Scientist: The target is the outer membrane lipoprotein omp10, possibly just one domain of it: MTIARKILSAGAAGALATMLAACTTGGSDGPPISSQARGVEGSWLNAEGKAVSTLNGGVFTTVSAETGEKFADGSYTKTGATSVEINGTSLIRQQPIAFNCLLVSINQLNCTSSAGQNFVLTRRS

The starting antibody Fv, with each chain numbered sequentially, is: VH: EVQLVESGGGLVQPGGSLRLSCAASGFTFRYSYMHWVRQAPGKGLEWVGWIDPNSDSTNYADSVKGRFTISADTSKNTAYLQMNSLRAEDTAVYYCARQPYYDPFFSDDPEPMAYWGQGTLVTVSS VL: DIQMTQSPSSLSASVGDRVTITCRASQDIDDDLAWYQQKPGKAPKLLIYSADNLGSGVPSRFSGSGSGTDFTLTISSLQPEDFATYYCQQDSGGTVTFGQGTKVEIK

The two are predicted to dock like this:
Amino acid sequence: MTIARKILSAGAAGALATMLAACTTGGSDGPPISSQARGVEGSWLNAEGKAVSTLNGGVFTTVSAETGEKFADGSYTKTGATSVEINGTSLIRQQPIAFNCLLVSINQLNCTSSAGQNFVLTRRS
Amino acid sequence: EVQLVESGGGLVQPGGSLRLSCAASGFTFRYSYMHWVRQAPGKGLEWVGWIDPNSDSTNYADSVKGRFTISADTSKNTAYLQMNSLRAEDTAVYYCARQPYYDPFFSDDPEPMAYWGQGTLVTVSS
Amino acid sequence: DIQMTQSPSSLSASVGDRVTITCRASQDIDDDLAWYQQKPGKAPKLLIYSADNLGSGVPSRFSGSGSGTDFTLTISSLQPEDFATYYCQQDSGGTVTFGQGTKVEIK
């Protein structure tokens, strides 16, 4: 592995492995908790803690958690009470991105890209 | 839209110095390697070097080590090539090229040098 | 340094022909190879990366193959706009090296 290739592959390379620390007790959909009243809407952190995605008003935006610099823009459509389809553009690669997410607990989205890769988002707010 | 614009080219005598700039627009280049690539008239492409603006790490082709220095200013989205002790064989069109390296939505390697400027001509002649 | 040798140096072909260009690395570079197209007076344009991945917006008539030391760029049906010079490029080992180029002429 060269320095240039190592530098080229820094960050989220292949980090779609999920830590499904999903304990279902206490996370049931009984009385709503105020933070999850919006369901899929809110701010969501990726597994590495480096990117924050926001779903609000039909608009999808992803920014660096460290610097606020934009990684992606797009839109989303709710496909059910706990499901969402997201379509956008990576502003880093200038390529389309598409994935579907399921709200599996009040603070967790499980997402699958159109290429079949899985990743987890954790609610930040 | 992403644009890279090189500037600072011109005519310079052997032994002289010149500083090139590569201004990026459309997004920050902090999460990209910035390359300089040159092409002498009628010849092929020759890599000059790269910088990682996030860490200031650099690397250079042997032909320019010790004479050329690459730097970056992330607040201005600009990379620079300082060329000293110029020689006739340094005469070329100089391109900057951007190679992104972090994207939270892709697990594969990013595209190498996917985005190029238009180039700026440097002529080293008596 | 890793040296990249392209073959042929130039070729002429007719519209609709299948064209192949080869690139050989002086040592194993795994799949760390890209192909670029350059038209006169213009900057290079990325066609293929990681040996066989098509770049964004690149027509599907372009394809790449190979790994290790031997790589091929293929244009399945040459179009008039494919008149250009083509370069392979490696980025294994902390430095970047281009092949010497292959000029493709339509005729």

Colleague: All structures and binding outcomes here come from a structure prediction model, and none is measured in an assay.

Scientist: The first candidate is HC D52E, in CDR-H2, where the aspartate has no lasting contact with the target. What happens?

Colleague: Predicted binding is weaker. The glutamate finds no steady partner either, so the contacts don't explain the drop. We keep the starting design.

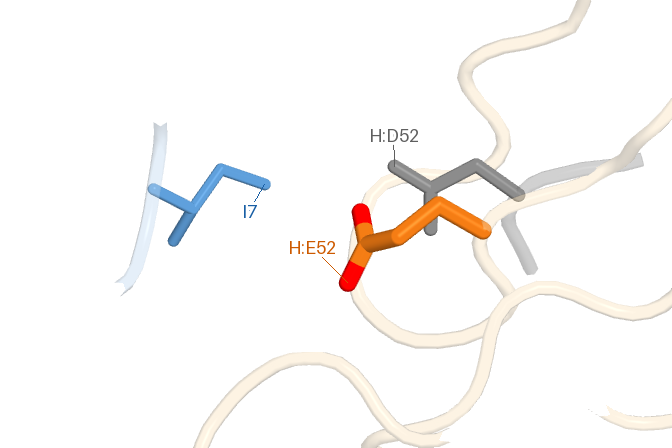
HC D52E near target I7, with the old side chain gray, the new one orange and the target blue, as in all close-ups. The close-ups each come from a single predicted structure, whose polar contacts are dashed; the description keeps to bonds found in a majority of the models.

Scientist: What about HC F105V+F106Q, in CDR-H3? HC F105 nestles among target F60, T62, A72, I97 and F99, and HC F106 lies against target R93 and I97.

Colleague: Computed binding goes down sharply, and the model cannot place the antibody with confidence. A small valine and a polar glutamine probably cover this largely hydrophobic patch poorly, though their effects can't be separated.

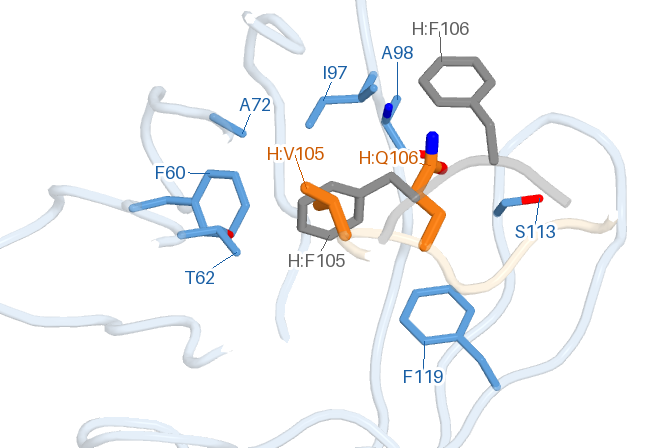
HC F105V+F106Q with target F60, T62, A72 and I97.

Scientist: And HC Y33W+D109W? The CDR-H1 tyrosine touches target I7, and the CDR-H3 aspartate forms a salt bridge with target R5.

Colleague: Predicted binding is about the same, so neither is kept. HC W33 meets target I3, A4 and I7, HC W109 meets target L8 and R93, and HC E111 gains a salt bridge to that arginine. These may offset the lost charge pair.

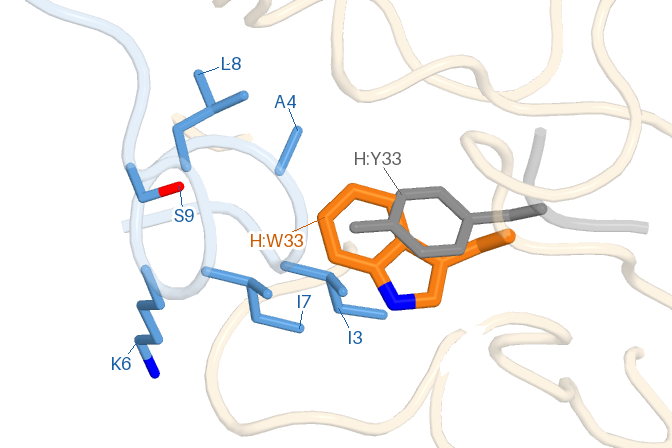
HC Y33W with target I3, A4 and I7.

Scientist: Next is HC D103A + LC S56T. The aspartate hydrogen-bonds to target S90, touches I92 and pairs with R93. The serine, in CDR-L2, hydrogen-bonds to target Q95.

Colleague: The calculation strongly disfavors this pair and gives no reliable pose. I suspect the alanine, which can make neither polar interaction, while threonine retains a hydroxyl.

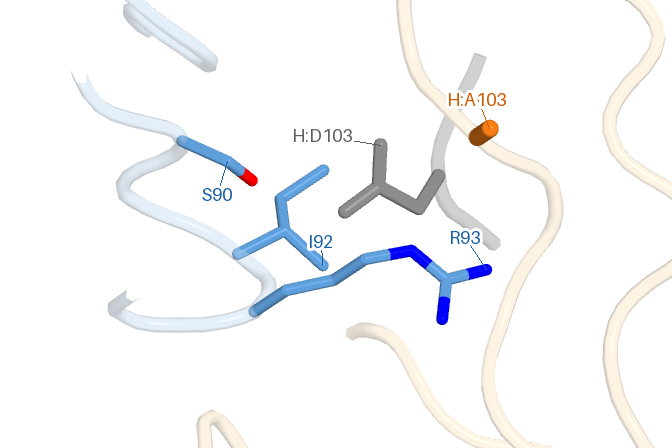
HC D103A with target S90, I92 and R93.

Scientist: How does HC Y102F+P104L fare? The tyrosine hydrogen-bonds to target E48 and rests against K50 and F71. The proline touches target A51 and F71.

Colleague: It is far inferior by the score, again with an uncertain pose. Losing the hydroxyl, the proline's hold on the loop, or both could be responsible.

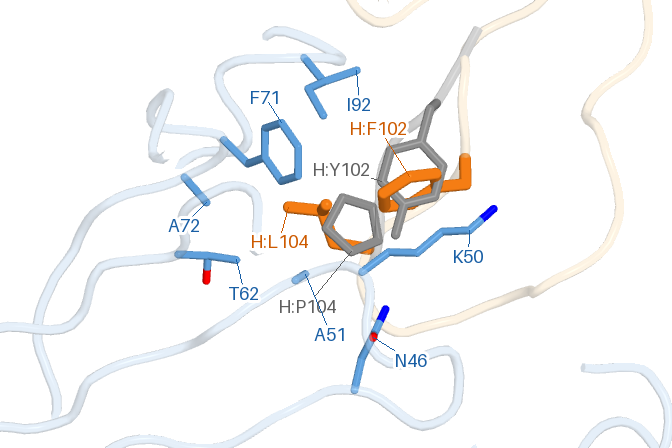
HC Y102F+P104L with target K50, A51 and F71.

Scientist: Consider HC F27L+S107P. The CDR-H1 phenylalanine only grazes target L91 and Q94, and the CDR-H3 serine hydrogen-bonds to target Q117.

Colleague: Predicted binding is stronger, making this the best design so far. HC L27 has no steady contact, and HC P107 just brushes target Q117. A backbone hydrogen bond to target R93 passes from HC D108 to HC D109, both aspartates lose salt bridges, and HC Y115 gains a bond to the target I92 backbone. Proline may settle the loop, but neither mutation is tested alone.

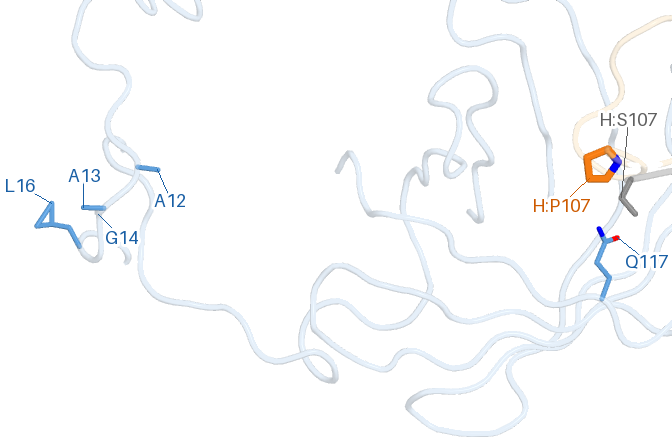
HC S107P with target Q117 and nearby A12, A13 and L16.

Scientist: On that design, what does LC S56F do? The serine now hardly reaches target Q95.

Colleague: Computed binding goes up, and this becomes the best design so far. The phenylalanine lies against target Q95 and P96. As the only mutation, it earns the credit, probably because its ring covers surface that serine is too small to reach.

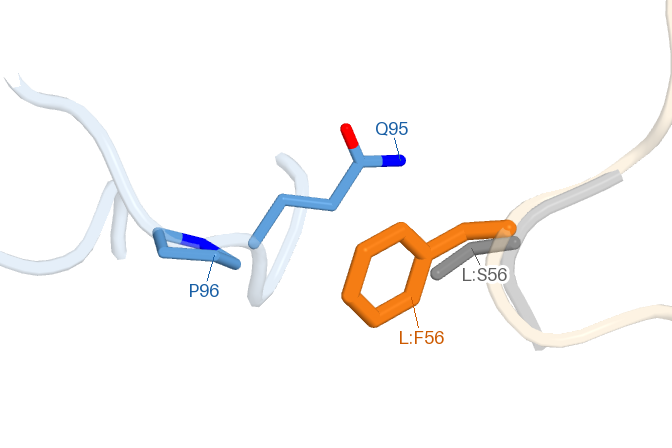
LC S56F with target Q95 and P96, the old binder overlaid on the new pose.

Scientist: Then HC Y101I+P110N, both in CDR-H3? The tyrosine contacts target A4 and L8, and the proline's backbone hydrogen-bonds to target R93.

Colleague: The predicted effect is neutral, so we carry neither forward. The pose shifts, HC I101 has no steady partner, and HC N110 touches target T2. New contacts, including a bond from the HC G26 backbone to target Q94, may compensate.

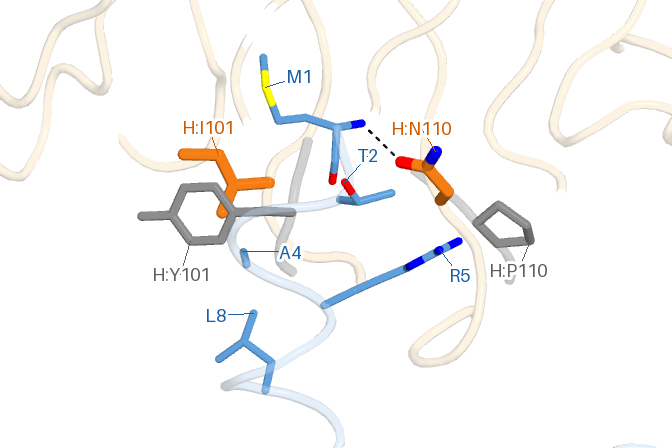
HC Y101I+P110N with target T2, A4 and L8.

Scientist: What about HC Y101R+Y102M? HC Y101 has those same contacts, while HC Y102 hydrogen-bonds to target N46 and E48 and leans on K50 and F71.

Colleague: Predicted binding is much weaker. In a shifted pose, HC R101 skims target A4 and I92, and HC M102 moves to target L8. HC Y31 and HC D103 lose their bonds to target S64 and S90. Since the previous candidate tolerates losing HC Y101, I suspect the loss of HC Y102, though the arginine could also hurt.

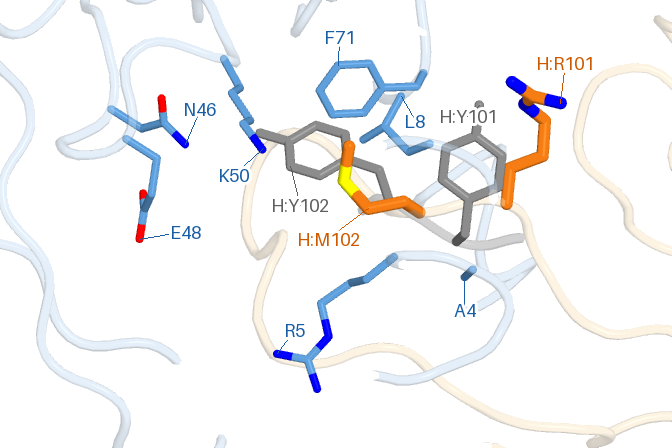
HC Y101R+Y102M with target A4, L8, N46, E48, K50 and F71.

Scientist: Take HC D108E + LC D32T. HC D108 sits at the fringe of target R5 and Q117. LC D32, in CDR-L1, bonds to the backbone of target M1 and T2 and forms a salt bridge with K6.

Colleague: Computed binding is essentially unchanged, and the best design so far stands. HC E108 grazes target Q117, while LC T32 touches target M1 and T2 without the polar bonds. Those bonds seem to contribute little.

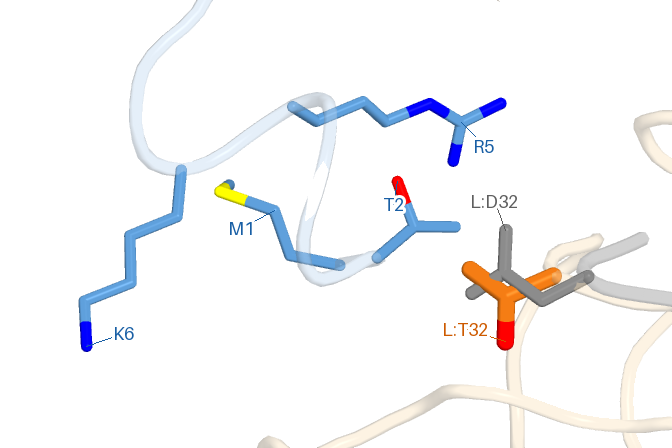
LC D32T with target M1, T2 and K6.

Scientist: And HC F105L+D109Y? The phenylalanine still fills its patch around target F60 and F99. The aspartate has a salt bridge to target R93 and backbone bonds to R5 and R93.

Colleague: This one is inferior by the score. The pose moves, HC L105 retains only target F99, and HC Y109 touches target R93 without a charge to pair. As with valine, an aliphatic side chain seems a poor substitute for the ring, although the lost salt bridge may also count.

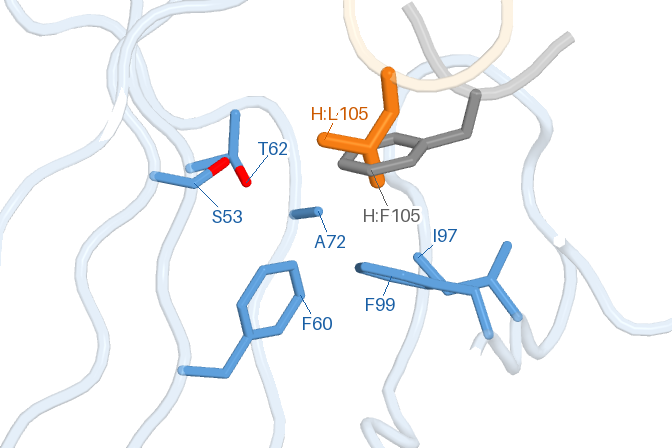
HC F105L with target F60, T62, A72, I97 and F99.

Scientist: Now HC Y31D + LC F56W. The CDR-H1 tyrosine hydrogen-bonds to target S64 and lies against F71, and the phenylalanine covers target Q95 and P96.

Colleague: The predicted effect is strongly negative. LC W56 keeps those contacts and adds a bond to the target Q94 backbone, but HC D31 scarcely reaches target F71. Losing the tyrosine is a plausible cause. However, HC R98 also loses its bond to the target I92 backbone, so the tryptophan isn't cleared.

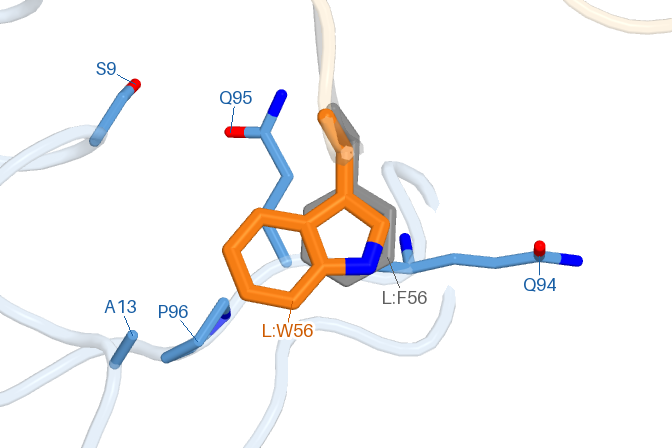
LC F56W with target Q94, Q95 and P96, the old binder overlaid on the new pose.

Scientist: What comes of HC L27H+E111D? The leucine is marginally in touch with target L91, and the CDR-H3 glutamate contacts target A4.

Colleague: The calculation favors it, so it is the new best design so far. HC H27 settles against target L91, HC D111 lightly brushes target M1, T2, A4 and R93, and HC P112 gains contact with that arginine. Closer packing may explain the gain, but I can't assign it to either mutation.

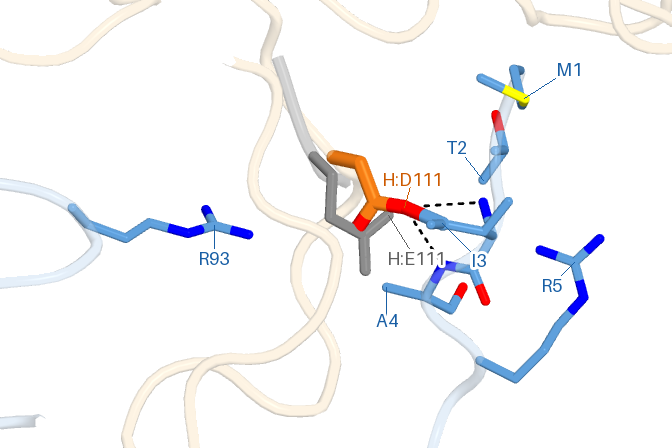
HC E111D with target M1, T2, A4 and R93.

Scientist: From there, HC H27Y + LC D91W? The histidine rests on target L91, and the CDR-L3 aspartate is barely within reach of target M1 and T2.

Colleague: Computed binding falls a long way. HC Y27 loosens from target L91, and LC W91 makes a backbone-to-backbone bond with target M1. Target R93 loses HC D109 and HC P112, pairing with HC D111 instead. The added bulk may disturb the fit around that arginine.

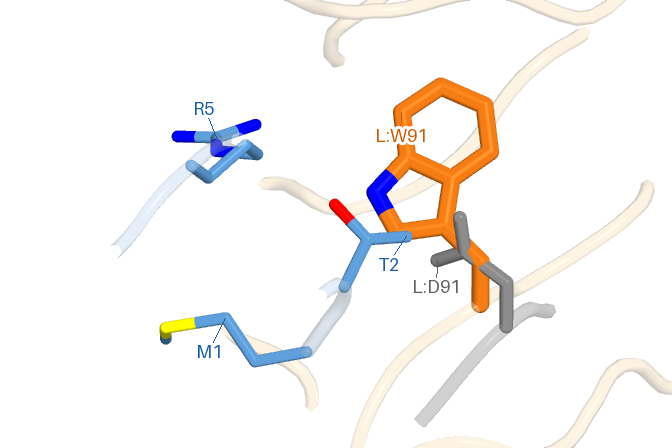
LC D91W with target M1, T2 and R5.

Scientist: How about HC Q99F+P112A, in CDR-H3? The glutamine hydrogen-bonds to the target M1 backbone, and the proline sits against target R93.

Colleague: It is heavily disfavored by the calculation. HC F99 has no stable contact, HC A112 only grazes target R93, and HC D109 again loses its salt bridge there. Both original residues may help shape the loop.

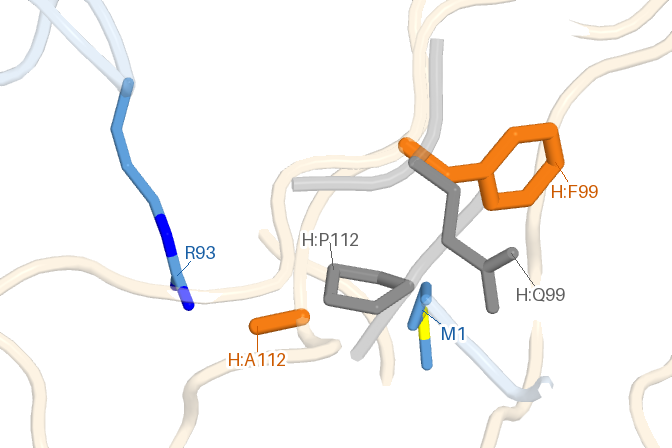
HC Q99F+P112A with target M1 and R93, the old binder overlaid on the new pose.

Scientist: And HC Y102W+D108K? The tyrosine bonds to target N46 and contacts K50 and F71, while the aspartate now hydrogen-bonds to target Q117.

Colleague: Predicted binding is far weaker. HC W102 bonds to target E48 and touches K50, F71 and I92, but HC Y31 loses target S64 and HC P104 loses target F71. HC K108 hardly meets target Q117. The larger ring may displace its neighbors, and the charge reversal may be unwelcome near target R93.

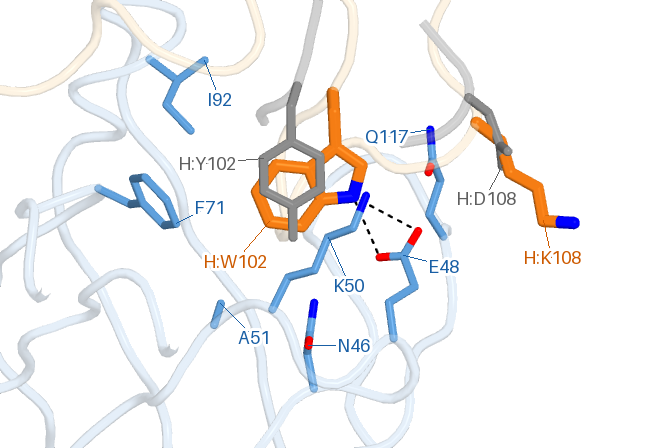
HC Y102W+D108K with target N46, E48, K50, F71 and Q117.

Scientist: Which design is best overall?

Colleague: The one carrying HC F27H+S107P+E111D and LC S56F. Its predicted binding is far stronger than the starting design's, and its modelled interface is confident: VH: EVQLVESGGGLVQPGGSLRLSCAASGHTFRYSYMHWVRQAPGKGLEWVGWIDPNSDSTNYADSVKGRFTISADTSKNTAYLQMNSLRAEDTAVYYCARQPYYDPFFPDDPDPMAYWGQGTLVTVSS VL: DIQMTQSPSSLSASVGDRVTITCRASQDIDDDLAWYQQKPGKAPKLLIYSADNLGFGVPSRFSGSGSGTDFTLTISSLQPEDFATYYCQQDSGGTVTFGQGTKVEIK

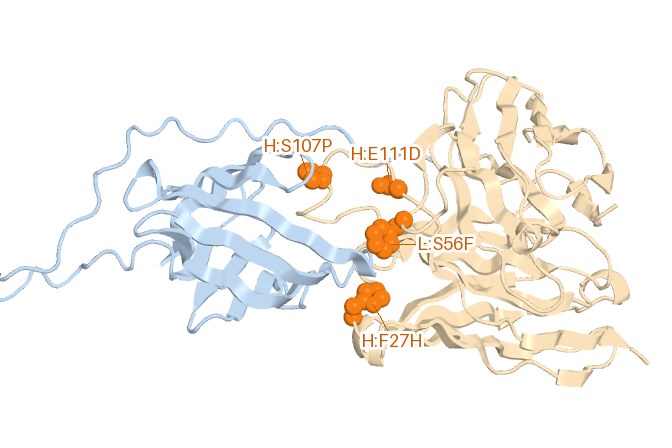
The final complex, with the target pale blue, the binder pale orange and side chains that differ from the start as orange spheres.

Scientist: So what does this target want from a binder?

Colleague: The predictions favor an interface built on CDR-H3. They favor phenylalanines at HC 105 and 106 over the hydrophobic surface around target F60, I97 and F99. Tyrosines at HC 31 and 102 combine ring contacts to target F71 with hydrogen bonds to target S64 and N46, with HC P104 alongside. Aspartate at HC 103 bonds to target S90, and HC D109 and HC P112 engage target R93, although HC 109 tolerates tryptophan in one pairing.

At the edges, the clearest computed gain is phenylalanine at LC 56, against target Q95 and P96. HC H27, HC P107 and HC D111 belong to favored pairs, while HC 33, HC 101 and LC 32 show some tolerance.

The calculations argue against shrinking HC F105, removing HC Y31 or HC D103, and replacing HC Y102, even with another aromatic. Most of that evidence comes from paired mutations, so it points more firmly to regions than to single residues.